Engineer: A tyrosine sits on a helix, amid lysines and arginines, at our site on the ribonuclease P protein component from Bacillales.

The target sequence is MQRRLRLTNRRDFQTVYRWGKSAANSQFVVYYRRNPNTERFRLGISASKKLGNAVVRNRLRRQIKEIVRLHVDQIQPQHDVIIIARKPSTAQDYWQMEKSLLHVLKRAGLLAGRR

The starting minibinder is PSKEERMEALVAKFRGKMEDAIENLADSEEEKAKARAFVEEKVKEVEAFIEENIGKLSADELDDQAGSLLVDVHMELLAKLLGTKFAYPDDDDQ

A model of the two together, with the target as the first chain:
């Protein structure tokens, strides 16, 4: 995933949590806030130590990044977005995770119209 | 809507957001109970602030100030639920 699509500093994360909206399903929570200063969106990922060891957490981050990368053109631009993995996501394979991520993004109103 | 109705709606909105966070992010019933007790204590403090100031501040000023307090409670709750690290990216991938 390209660096310019990443939400990377602590202040930007705090701004999204503080002033943004949220949506959730069983596997993920998403926090989001409109950001007119970015052409696309910026993605932050939170995978707490409570989810497992570094191998488990790195797998989750990698899979979330790949799913979002493959749907970049379907995600609403000009937003800062944080995806928080919940414990049930650790049991999902890639295809289950993709379905779950798209579902929570749709609930947040972050998917452009497609099928 | 009156100032009282606006403040009740504002508090209810944040109680909902915080209950959702607890249900979504807490790992155990014990953690949920501790988080709910925290929320109840902090929201009571915000409600006391509202009661003390509702005759002194405009509806917009009260909304802004009480809203800011509720945001702070929400942020502290998230810090508790996400473990030690407030939700910053781990930079494990370049």

Analyst: Every structure and effect here comes from computation, not experiment.

Engineer: Binder N24, in helix 1, rests against target V29 and R86, its backbone hydrogen-bonding to R86. E52, in helix 2, has no steady contact. Would N24A and E52K improve the binder?

Analyst: Probably, and greatly, so this becomes the current lead. Alanine keeps the backbone bond and K52 makes no steady contact, while binder D63 gains a salt bridge to target R18 and binder V71 meets target Y17. The binder may seat better, but neither mutation can be credited alone.

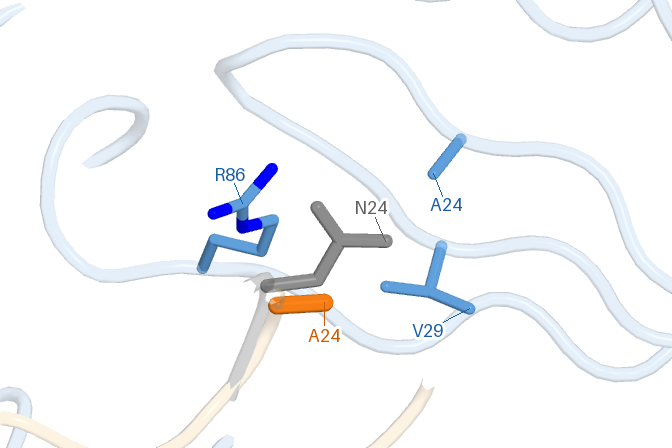
N24A is shown with target A24, V29 and R86, with the old side chain gray, the new orange and the target's residues blue. These views use one predicted model apiece and draw its polar contacts as dashes; the description keeps to bonds found in a majority of the models.

Engineer: In helix 3, binder D72 hydrogen-bonds to target Q14 and K80 grazes target K50. In the tail, D93 pairs with target R6. Hypothetically, would D72S, K80Q and D93E help or hurt?

Analyst: Hurt badly, by prediction. E93 keeps its salt bridge, but S72 and Q80 hold nothing. Serine may be too short to reach Q14.

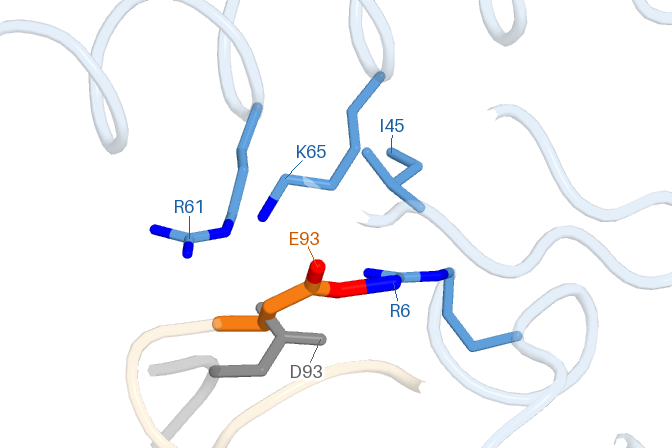
D93E is shown with target R6, I45, R61 and K65.

Engineer: In the tail, binder Y88 lies against target R10 and F13, and P89 against target F13 and I45. Would I regret ordering Y88W with P89Q?

Analyst: No, predicted binding improves, and both carry forward. W88 covers target N9 as well as R10 and F13, Q89 lets go, and binder D72 gains a salt bridge to R10. The broader ring may help, or the tail may settle better without proline.

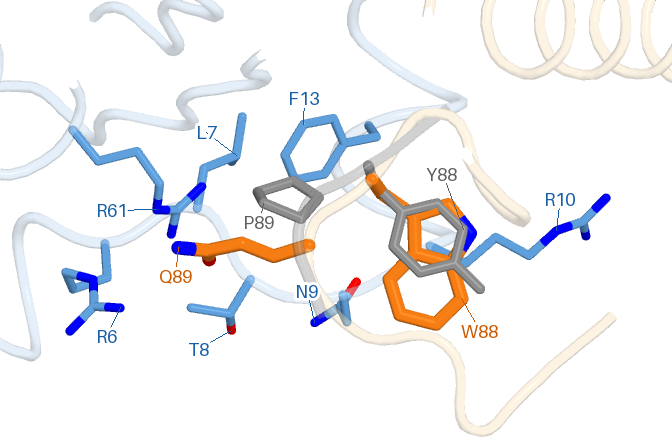
Y88W and P89Q are shown with target N9, R10 and F13.

Engineer: Binder D27, in a loop, and E31, in helix 2, both pair with target K50, while D72 holds target R10 and Q14. What would you expect from D27A, E31F and D72Y?

Analyst: Expect much weaker binding. No reliable pose emerges, plausibly because three acids facing a basic surface vanish together.

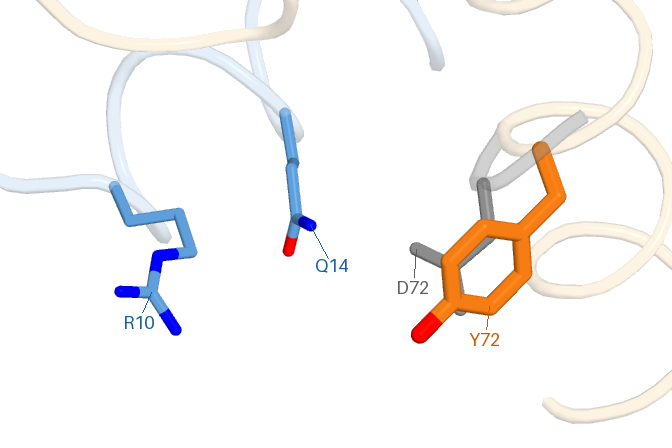
D72Y is shown with target R10 and Q14.

Engineer: Binder A24 bonds to target R86 through its backbone, D72 holds target R10 and Q14, and W88 covers target N9, R10 and F13. Do A24N, D72E and W88Y make a weaker or stronger partner?

Analyst: Neither, in the prediction, so the current lead stays. N24 regains V29, E72 keeps both partners, Y88 misses N9, and binder H74 loses its hydrogen bond to target Y31. These swaps seem tolerated, though effects could cancel.

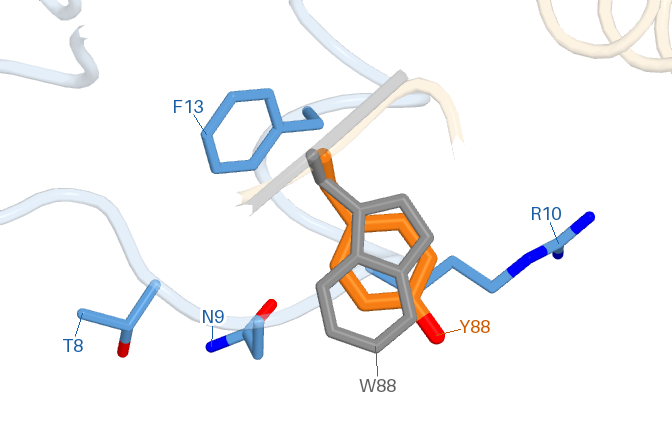
W88Y is shown with target N9, R10 and F13.

Engineer: In helix 1, binder K13 sits near the like-charged target R18, and A21 brushes target Y31. Would K13R and A21H make the binder better?

Analyst: Probably not; it looks far worse, with no trustworthy placement. Arginine preserves the repulsion, and histidine may not fit where alanine does.

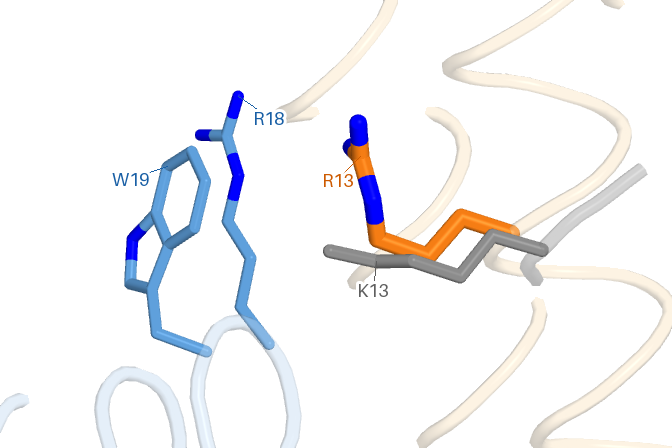
K13R is shown with target R18 and W19.

Engineer: Binder F14, in helix 1, leans on target R18, and the backbone of L81, in helix 3, bonds to target K50. Would F14Y and L81F hypothetically be better or worse?

Analyst: Far worse, as modelled. Y14 adds a hydrogen bond to the R18 backbone, but the binder shifts, losing the link from 81 to K50 and the contact between binder V71 and target Y17. Extra bulk may unseat it.

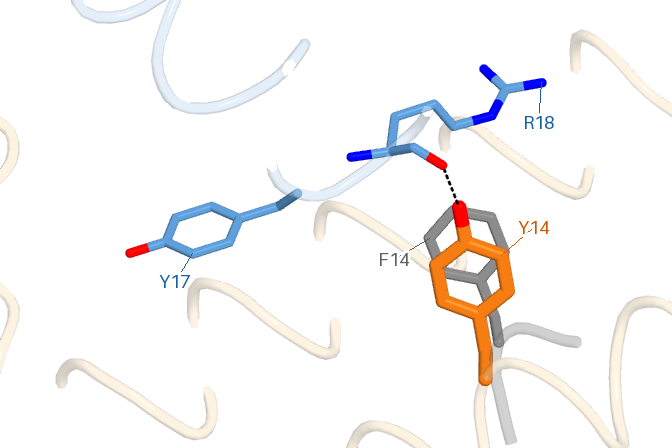
F14Y is shown with target Y17 and R18.

Engineer: With binder F14 on target R18 and W88 on target N9, R10 and F13, is F14W plus W88Y an order I'd regret?

Analyst: Probably; predicted binding falls sharply. W14 still meets R18, but the binder moves, Y88 keeps only R10, and binder K17 loses its bond to target G20. Since an earlier design tolerates Y88, I suspect the larger ring at 14.

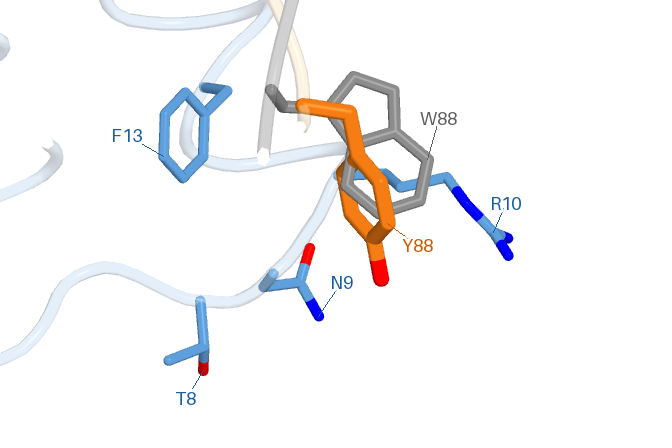
W88Y is shown with target N9, R10 and F13.

Engineer: Binder H74, in helix 3, touches and hydrogen-bonds to target Y31, while D90, in the tail, has no steady partner. What should I expect from H74W and D90H?

Analyst: Much weaker binding, likely. W74 contacts target Y17 and Y31, and H90 reaches target I45, yet the Y31 hydrogen bond goes, as does binder V71's contact with Y17. Tryptophan may crowd its neighbours.

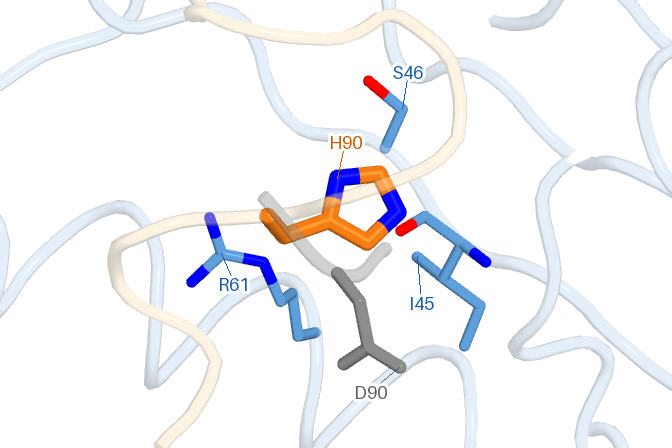
D90H is shown with target I45, S46 and R61, with the old binder laid onto the new pose.

Engineer: Binder F14 rests on target R18, G67 in helix 3 skims it, and K17 in helix 1 bonds to the backbone of target Y17 and G20. Is the F14E, K17Y, G67Q variant weaker or stronger?

Analyst: Far weaker, it appears, and no convincing complex is predicted. Lost ring packing, lost lysine bonds or crowding at 67 could each contribute.

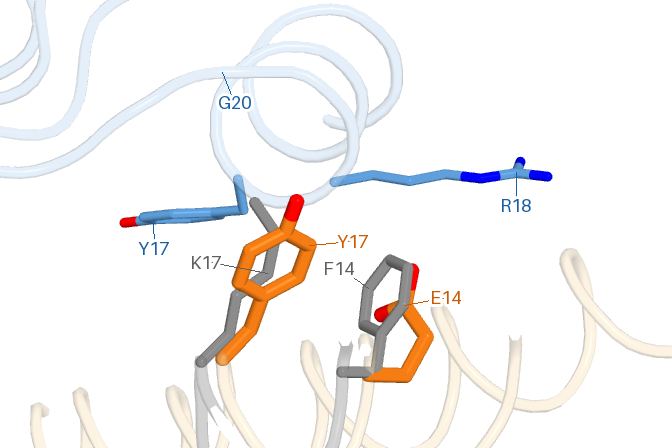
K17Y and F14E are shown with target Y17, R18 and G20.

Engineer: Binder K17 makes those backbone bonds, and V71, in helix 3, nestles against target Q14, Y17 and R18. Would K17Y with V71I be an improvement?

Analyst: Probably not; it looks much worse, again without a dependable pose. Both K17Y designs suggest that lysine's flexible reach to backbone carbonyls matters, though isoleucine could also overfill its spot.

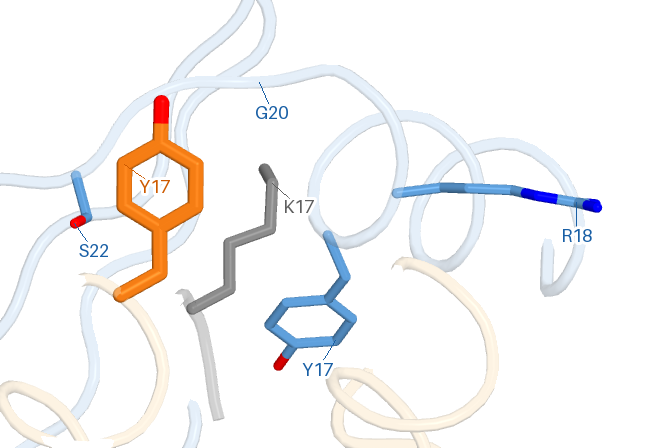
K17Y is shown with target Y17, R18, G20 and S22.

Engineer: Binder A24 has its backbone bond to target R86, and D63, in helix 3, pairs with target R18. Hypothetically, would A24L and D63E help or hurt?

Analyst: Neither, by prediction, so they aren't kept. L24 keeps the bond and adds packing on target A24, V29 and R86, but E63 only grazes R18 and binder H74 loses its bond to target Y31. Position 24 seems permissive, perhaps because its backbone does the bonding.

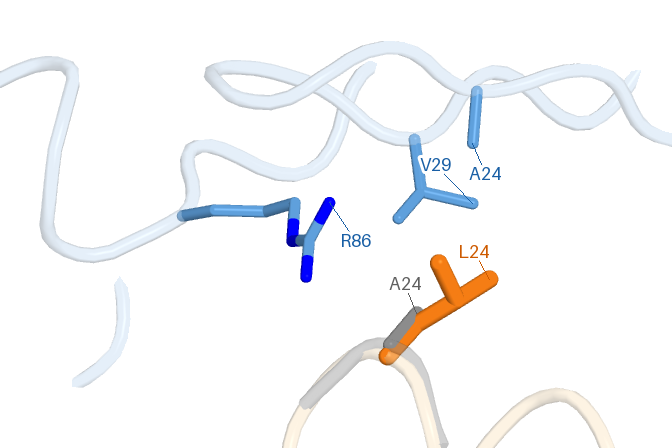
A24L is shown with target A24, V29 and R86.

Engineer: Binder D27 pairs with target K50, L78 in helix 3 lies on target Y17, and W88 covers target N9, R10 and F13. Would I regret D27Y, L78V and W88D?

Analyst: Probably; modelled binding is far worse. Y27 touches target K50 and K87 without a salt bridge, V78 hardly reaches Y17, and D88 leaves its patch. Any of these losses could matter.

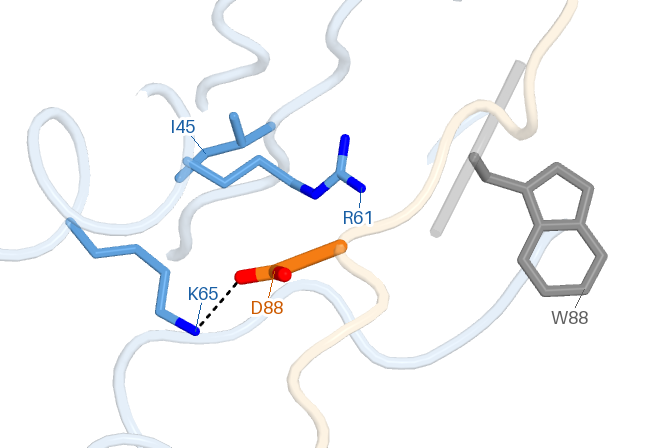
W88D is shown with target I45, R61 and K65, with the old binder laid onto the new pose.

Engineer: Binder L10, in helix 1, just brushes target R18, and W88 covers that same patch around target F13. What would you expect from L10E and W88Q?

Analyst: Expect much weaker binding. E10 forms no salt bridge, Q88 keeps only F13, and binder D63 loses R18. Position 88 seems to favor a ring, though a charge at 10 may also disturb the binder's own packing.

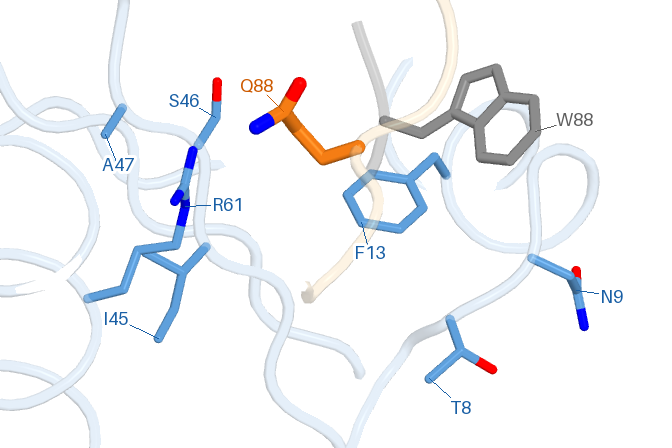
W88Q is shown with target N9, F13, I45 and R61.

Engineer: In helix 3, binder D63 pairs with target R18, S68 skims target Q14 and R18, and D72 holds target R10 and Q14. Do D63E, S68L and D72N make a weaker or stronger partner?

Analyst: Stronger, the prediction says, and this becomes the current lead. E63 and L68 make only glancing contact, while N72 hydrogen-bonds to both R10 and Q14, so charge at 72 seems dispensable. The contacts don't explain the gain.

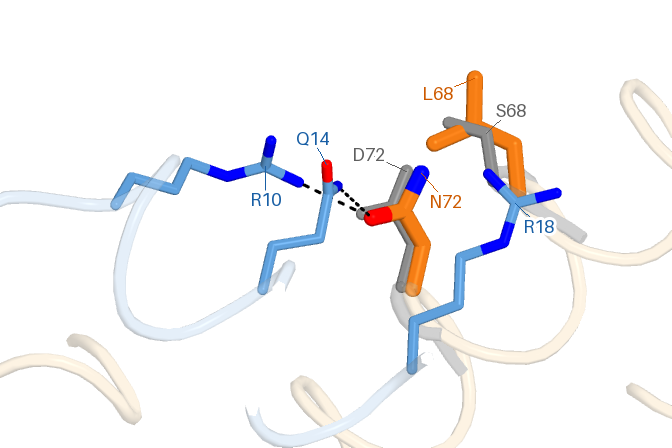
D72N and S68L are shown with target R10, Q14 and R18.

Engineer: Binder V71 and L78 both rest on target Y17, V71 also touches target Q14 and R18, and D93 grazes target N58. Would V71R, L78Y and D93A improve things?

Analyst: Probably not; it looks far worse, with no credible pose. Arginine beside R18 and a bulkier ring against Y17 may both disrupt the packing.

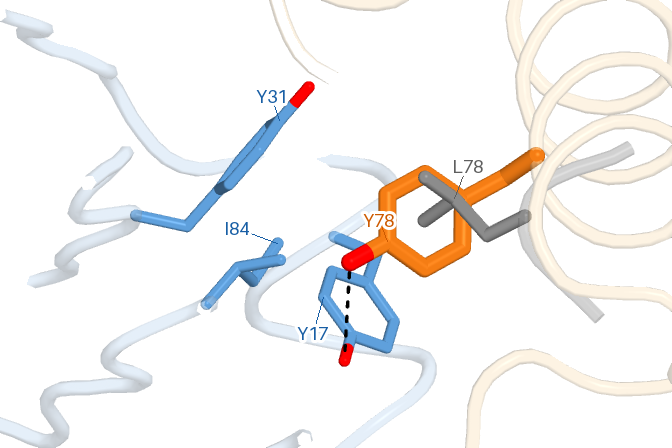
L78Y is shown with target Y17, Y31 and I84.

Engineer: Which design is best overall?

Analyst: The one carrying N24A, E52K, D63E, S68L, D72N, Y88W and P89Q, predicted to bind far better than the start, with a confidently modelled interface.

Its sequence is PSKEERMEALVAKFRGKMEDAIEALADSEEEKAKARAFVEEKVKEVEAFIEKNIGKLSADELEDQAGLLLVNVHMELLAKLLGTKFAWQDDDDQ

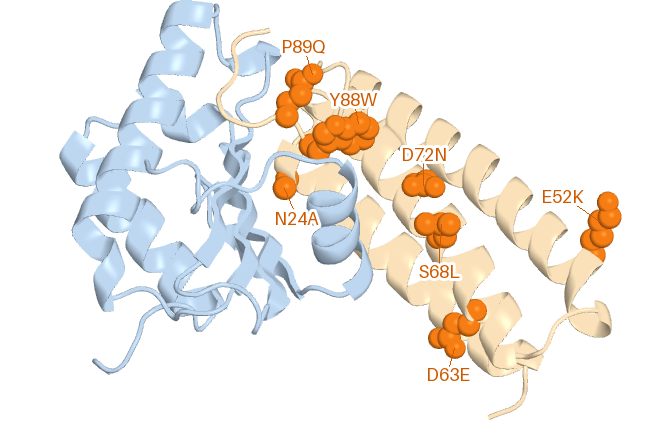
The whole final complex is shown with the target pale blue, the binder pale orange and the changed side chains as orange spheres.

Engineer: What does this target want from a binder?

Analyst: The predictions favor hydrophobic V71, M75 and L78 around target Y17, with binder H74 bonding to target Y31. They favor binder F14 and the acidic D64 at target R18, binder K17 reaching the target backbone, and acids at 27 and 31 for target K50. Position 88 suits an aromatic ring over target R10 and F13, and 72 a polar side chain able to reach target R10 and Q14. Binder 24, 25, 81 and 82 add backbone bonds.

Most mutations come in groups, so individual blame is uncertain. Still, the predictions argue against extra bulk at 14, 71, 74 or 78, tyrosine at 17, stripping the acids beside K50, and losing the ring at 88.